# Editing a nanobody against a Bacillaceae DUF3970 protein

The target was a DUF3970 domain-containing protein from Bacillaceae: MKGESIMKVEIKKFELIEMYVEDKEYDVVNKEINKYRKQGFSATNPTTQYRHPGNEEDKTYWSKLTKKVEII

The starting binder was this nanobody, numbered sequentially rather than by an antibody scheme: EVQLVESGGRLVRTGGSLRLSCAASGRTSSIYSMGWFRQAPGKEREVVAAILWSSGTPWHADFVKGRFTISRDNAKNTVYLQMNSLKPEDTAVYYCAAFARSDGGGPEGYWGQGTQVTVSS

In silico complex, binder last:
């Protein structure tokens, strides 16, 4: 007589909630992302963007925050 | 450009309920997600709840799970925060935010003016 394990497969679906942090100062963005990481978000390293290309005064830093959420 | 207008903040007793509303107008087709944030005096702003605009999939911070519920009405471009079992610790200015993707640039965030929620003993 032989016992038998049955493999059970469960399909889980996820969506990503995205949020953004932006500031003129790198250190401000970095502080903000560390705060939201403590709330369970993943964050990209701060990167540059220009609201008006060619204008250094429009330079900002931004980070993408993401949270993976299971859909039931 | 997106404009956000919050409403519904007021004084309530501990254990009470309150619903906040945030109406979005302007270039709302670019919105990817929306969320509620709060900031109490002397504390840093924190995320309370967020919602994926396309599917309505919600997320809630652990400190409000079971008490607060984010939802949306796409026809009205409005997001809600239902707040139940309120505690004095929930006293804060609540901000609505919308996160959008722009052509040729990085993402953009838009913020409302804030609405005060005060929970008394």
């Amino acid at each position: 007589m032989k016992g038998e394990s049955i493999m059970k497969v469960e399909i889980k679906k996820f969506e990503l909630i995205e949020m953004y942090v932006e500031d003129k100062e790198y250190d401000v963005v970095n502080k903000e992302i560390n705060k939201y990481r403590k709330q369970g978000f993943s964050a990209t390293n701060p990167t540059t963007q220009y609201r008006h290309p060619g204008n250094e005064e429009d330079k900002t830093y931004w980070s993408k925050l993401t949270k993976k959420v299971e859909i039931i | 450009e997106v404009q956000l207008v919050e409403s519904g903040g007021r004084l309530v007793r501990t254990g009470g309920s309150l619903r906040l509303s945030c109406a979005a107008s302007g270039r709302t087709s670019s919105i990817y997600s929306m969320g509620w944030f709060r900031q109490a005096p002397g504390k840093e702003r924190e995320v309370v709840a967020a919602i994926l605009w396309s599917s309505g999939t919600p997320w809630h911070a652990d400190f409000v799970k079971g008490r607060f519920t984010i939802s949306r009405d796409n026809a009205k471009n409005t997001v809600y925060l239902q707040m139940n079992s309120l505690k004095p610790e929930d006293t804060a200015v609540y901000y609505c935010a919308a996160f959008a993707r722009s052509d040729g640039g990085g993402p953009e965030g838009y913020w409302g003016q804030g609405t005060q929620v005060t929970v008394s003993s």

All structures and binding effects described here came from computation, not measurement.

## CDR2 and the target's Phe41 patch

Following p.Trp59Val, the complex was predicted to be far less stable. In the starting design, which served as the first reference, Trp59 of the CDR2 loop lay against target Phe41, Lys67 and Val69. The candidate could not be placed reliably on the target. Valine is hydrophobic too, but was probably too small to cover the surface spanned by the indole ring.

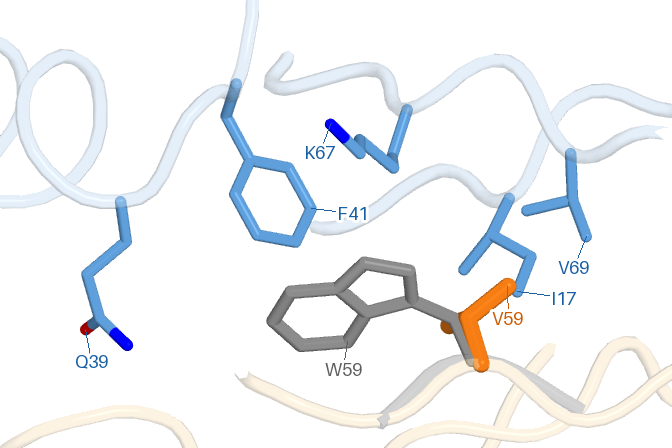
The p.Trp59Val edit laid onto the reference pose near target Phe41, Lys67 and Val69, with the old side chain gray, the new one orange and target residues blue. Throughout, dashed lines are the polar contacts of just the one model drawn; only those that persist from model to model count as bonds in the text.

For p.Pro58Ala + p.Gly109Ser, predicted affinity went up, and this candidate became the reference. CDR2 position 58 only grazed target Ile17 and Val69 with either residue, and CDR3 position 109 made no lasting contact before or after. Elsewhere, binder Thr57 gained packing against target Glu15, while binder Trp59 lost target Val69 and binder Glu108 lost its salt bridge to target Arg51. These contacts did not explain the gain, and neither edit could be credited alone.

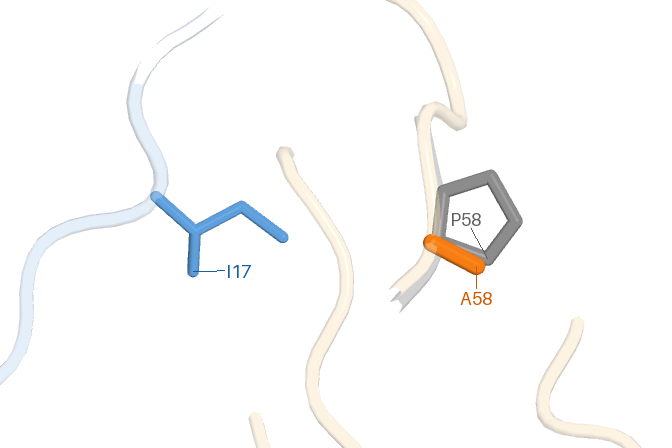
The p.Pro58Ala edit beside target Ile17.

## CDR3 over the target's Met19 and Tyr20

With p.Phe99Ile + p.Ala100Ile, modelled binding weakened sharply. Binder Phe99 had rested on target Met19 and Tyr20, with binder Ala100 just brushing that tyrosine. The candidate had no dependable binding position. Losing the flat ring or crowding the site with branched side chains could each have been responsible.

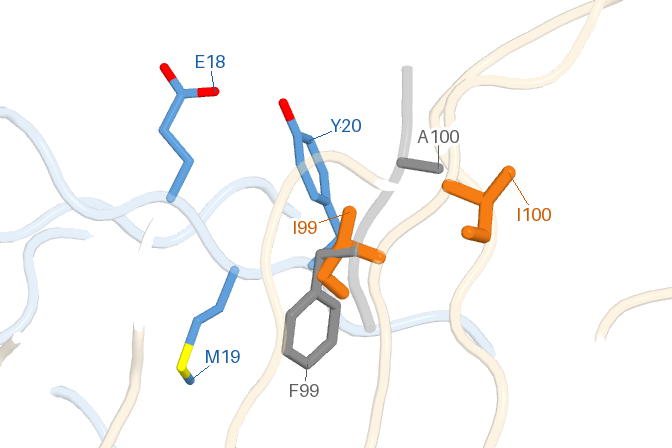
The p.Phe99Ile + p.Ala100Ile edits with target Glu18, Met19 and Tyr20.

The p.Phe99Arg + p.Pro107Tyr form was predicted to grip the target far less tightly. Binder Pro107 had nestled against target Tyr20 and Trp62, a common pairing of proline with aromatic rings. No convincing complex emerged once it was enlarged and a charge replaced Phe99, and the two effects could not be separated.

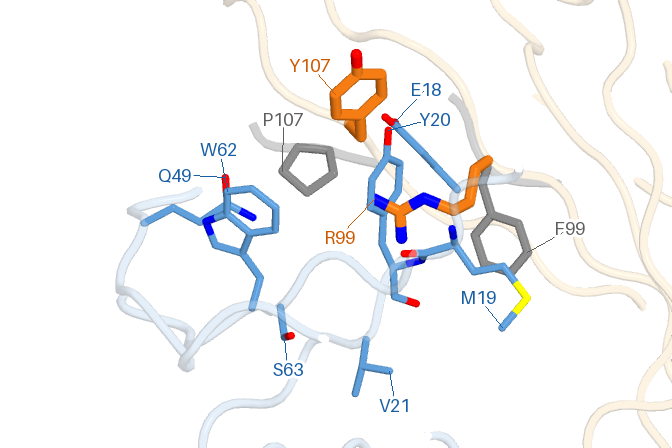
The p.Phe99Arg + p.Pro107Tyr edits laid onto the reference pose near target Met19, Tyr20 and Trp62.

Following p.Phe99Met + p.Pro107Tyr, the computed complex was again much less stable. The reference's packing on target Met19, Tyr20 and Trp62 gave way to an uncertain placement. Keeping binder position 99 uncharged was therefore not enough, at least alongside Tyr107.

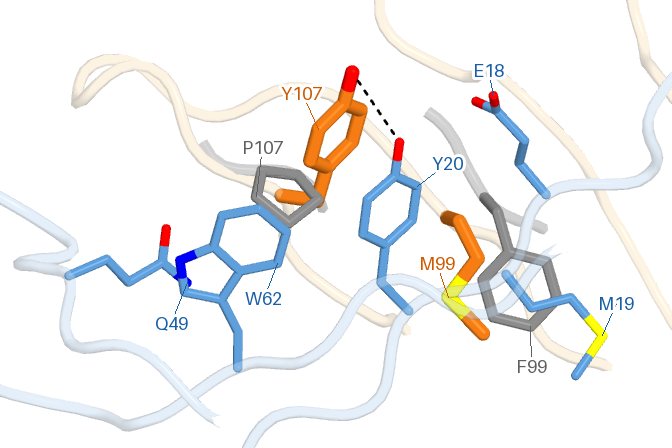
The p.Phe99Met + p.Pro107Tyr edits with target Met19, Tyr20 and Trp62.

## The CDR2 tryptophans

For p.Trp53Ile, predicted affinity stayed about level, and the edit was not kept. Neither residue engaged the target steadily, which may be why the large ring was dispensable. Binder Tyr32 gained a hydrogen bond and packing with target Tyr20, and binder Trp59 regained target Val69, without a clear benefit.

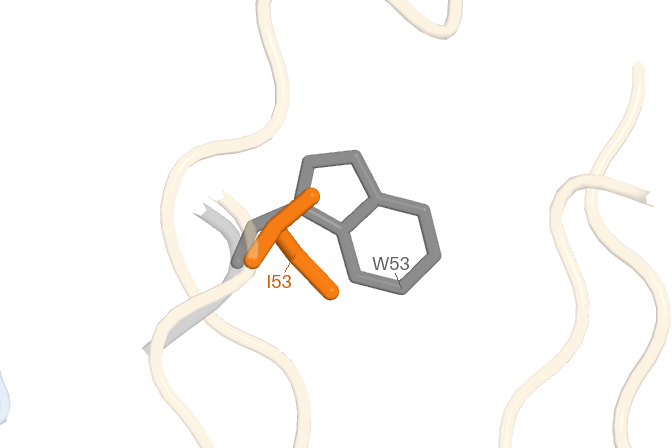
The p.Trp53Ile edit, with no target residue near enough to draw.

With p.Trp59Gln, predicted binding weakened greatly. The tryptophan had leaned on target Phe41 and Lys67, whereas the glutamine candidate found no trustworthy fit. As both a small hydrophobic residue and a polar one had fared badly, this site seemed to need a broad ring, which can pack against phenylalanine and the hydrocarbon stem of lysine.

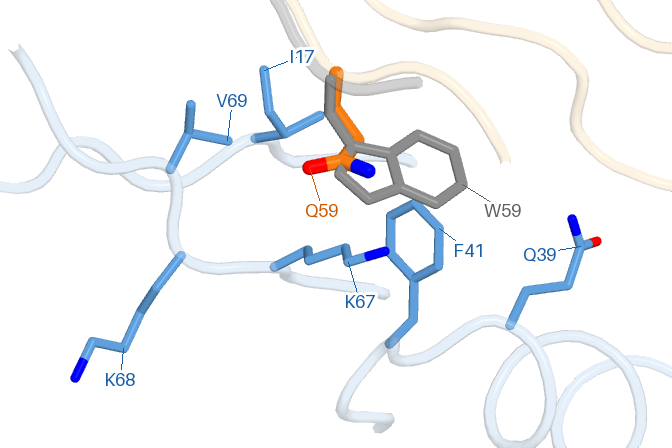
The p.Trp59Gln edit with target Phe41, Lys67 and Val69.

## CDR1 and CDR3 around the target's Glu18 and Arg51

The p.Arg101Leu form was expected to grip about as tightly as the reference, and was set aside. This CDR3 position exchanged a salt bridge to target Glu18 for packing on target Tyr20, while framework Val47 lost touch with target Met19. The gains and losses may have roughly cancelled.

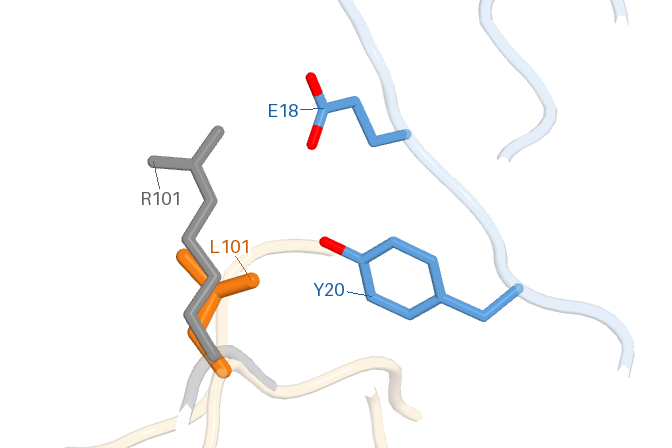
The p.Arg101Leu edit with target Glu18 and Tyr20.

Following p.Tyr32Asn, the modelled complex was more stable, and the edit joined the reference. In CDR1, Tyr32 had packed against target Glu18 and hydrogen-bonded to the backbone of target Leu16. Asn32 instead formed a hydrogen bond with Glu18 itself. A compact amide donor plausibly suited this acidic residue better than a ring did, even though binder Ala50 lost contact with target Ile17 and binder Arg45 came near the similarly charged target Lys35.

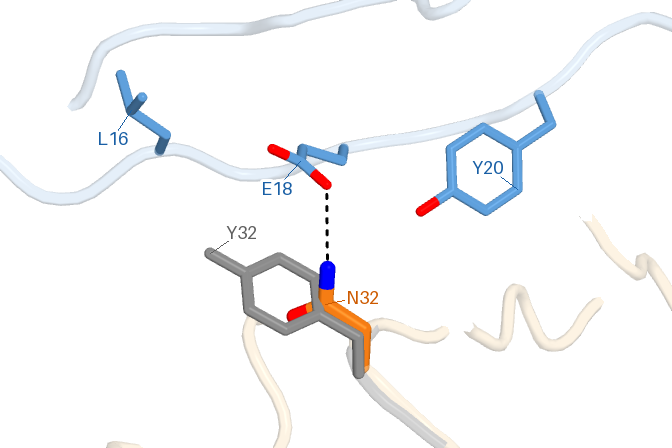
The p.Tyr32Asn edit with target Leu16, Glu18 and Tyr20.

For p.Gly106Leu, computed affinity rose, making this candidate the reference. Gly106 in CDR3 had only skimmed target Gln49, but leucine reached target Arg51, whose long side chain offers nonpolar surface as well as charge. That added packing probably helped. Binder Arg101 also gained a hydrogen bond to target Tyr20, while binder Val47 lost its contact with target Met19.

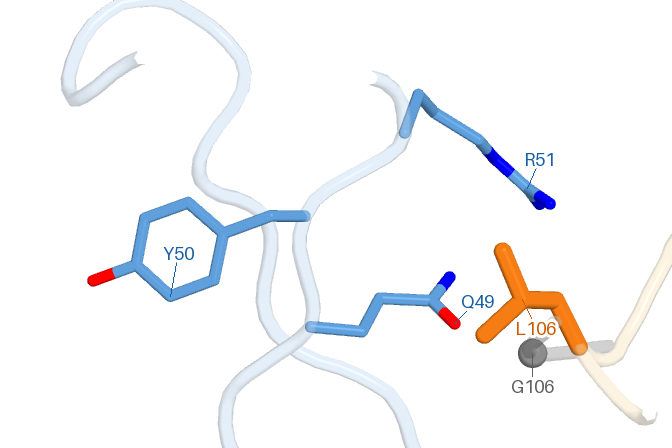
The p.Gly106Leu edit with target Gln49, Tyr50 and Arg51.

## Along the target strand from Glu15 to Tyr20

With p.Ser33Tyr, modelled binding weakened severely. Ser33 in CDR1 had hydrogen-bonded to the backbone of target Glu18, and the candidate could not be positioned with any certainty. Tyrosine also carries a hydroxyl, but on a bulky ring that probably could not fit so close to the strand.

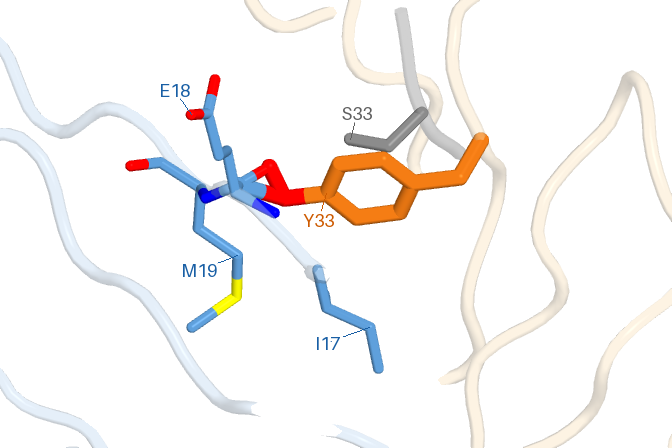
The p.Ser33Tyr edit with target Ile17, Glu18 and Met19.

The p.Arg101Leu form of the updated reference was predicted to hold the target about as tightly, and again was not kept. By now binder Arg101 both packed on and hydrogen-bonded to target Tyr20, but sat near the positive target Lys64. Leucine kept the packing, and relief from repulsion may have offset the lost hydrogen bond.

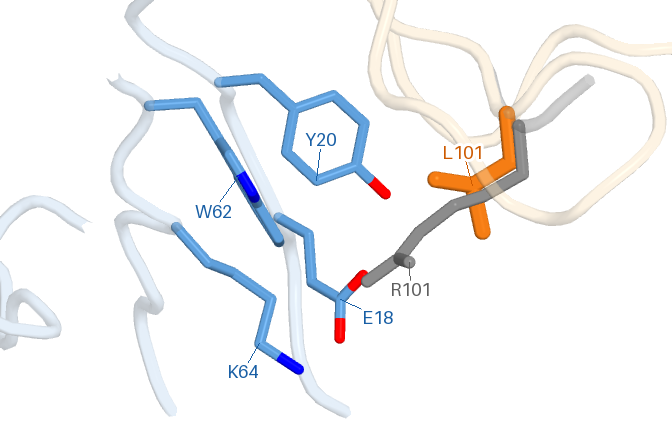
The p.Arg101Leu edit with target Tyr20 and Lys64.

Following p.Phe99Met alone, the predicted complex was far less stable. Binder Met99 still touched target Met19 and Tyr20, as phenylalanine had, but binder Leu106 lost its packing on target Arg51. Keeping the same neighbours was thus no guarantee of an equal fit, and the rigid ring may have helped hold CDR3 in shape. Because this edit was harmful by itself, the earlier paired result could not be pinned on Tyr107.

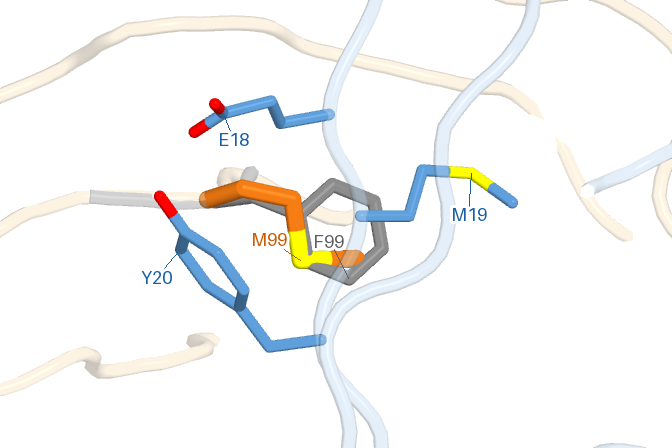
The p.Phe99Met edit with target Glu18, Met19 and Tyr20.

For p.Ser33Thr, predicted affinity was essentially flat, so serine stayed. Threonine preserved the hydrogen bond to the backbone of target Glu18, consistent with a need for a short hydroxyl side chain. Binder Asn32 gained a hydrogen bond to target Tyr20, and binder Val47 and Ala50 regained target Met19 and Ile17, respectively, with no clear advantage.

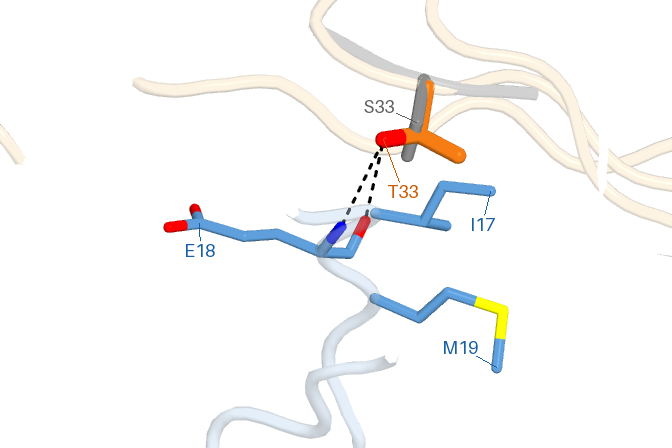
The p.Ser33Thr edit with target Ile17, Glu18 and Met19.

With p.Asp103Ser, computed binding held roughly steady, and the reference was unchanged. Neither residue at this CDR3 position made a persistent target contact, so the charge apparently mattered little. Binder Ala50 again picked up target Ile17.

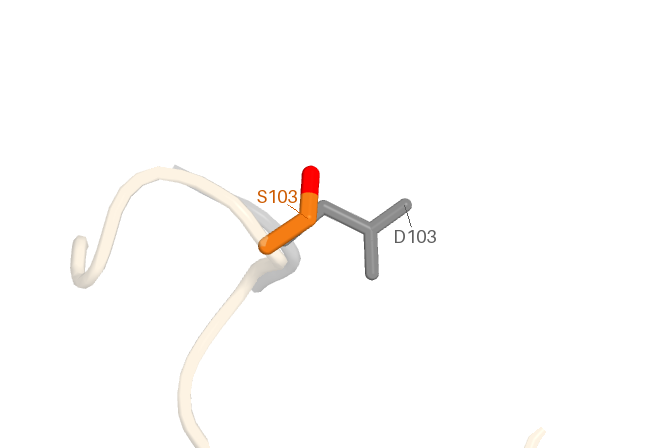
The p.Asp103Ser edit, with no target residue near enough to draw.

The p.Ser33Arg + p.Ser55Ile form was predicted to grip much less tightly. Binder Ser33 had hydrogen-bonded to the target's Glu18 backbone, and Ser55 in CDR2 to target Glu15. With both hydroxyls gone, no reliable arrangement was found. Arginine may have crowded the strand, and isoleucine's side chain cannot donate a hydrogen bond, but neither edit was tested alone.

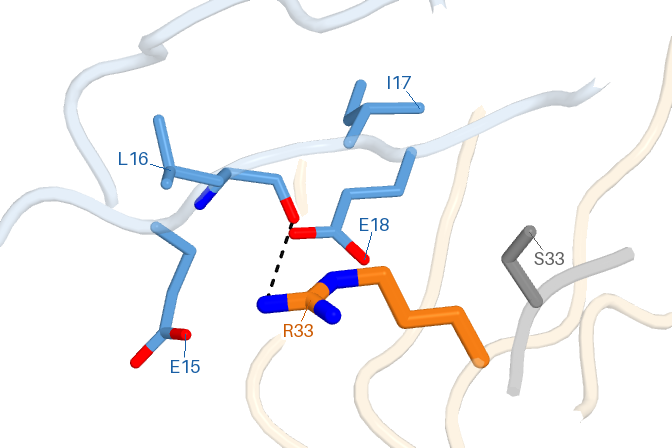
The p.Ser33Arg edit with target Glu15, Leu16, Ile17 and Glu18.

## The interface as a whole

The best design carried p.Tyr32Asn + p.Pro58Ala + p.Gly106Leu + p.Gly109Ser: EVQLVESGGRLVRTGGSLRLSCAASGRTSSINSMGWFRQAPGKEREVVAAILWSSGTAWHADFVKGRFTISRDNAKNTVYLQMNSLKPEDTAVYYCAAFARSDGGLPESYWGQGTQVTVSS

It was predicted to bind far better than the starting design, although its interface was modelled with only moderate confidence.

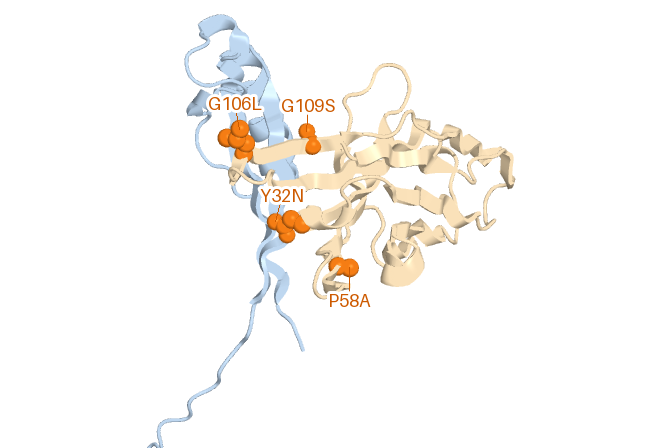
The whole final complex, with the target pale blue, the binder pale orange and side chains that differ from the start as orange spheres.

The predictions favored aromatic residues at two binder positions: Trp59 against target Phe41 and Lys67, and Phe99 against target Met19 and Tyr20. Around target Glu18 they favored small hydrogen-bonding side chains, with asparagine at binder position 32 and serine or threonine at 33. They also preferred leucine to glycine at 106, beside target Arg51, and favored binder Ala58 and Ser109 as a pair. Binder positions 53, 101 and 103 tolerated the replacements tried.

Binder Ser55 and Thr57 hydrogen-bonded to target Glu15, binder Pro107 lay on target Tyr20 and Trp62, and framework Phe37 and Val47 met the target helix at Tyr36, though none was edited by itself. The clearest things to avoid, by these predictions, were removing the ring at binder position 59 or 99 and placing a bulky side chain at 33.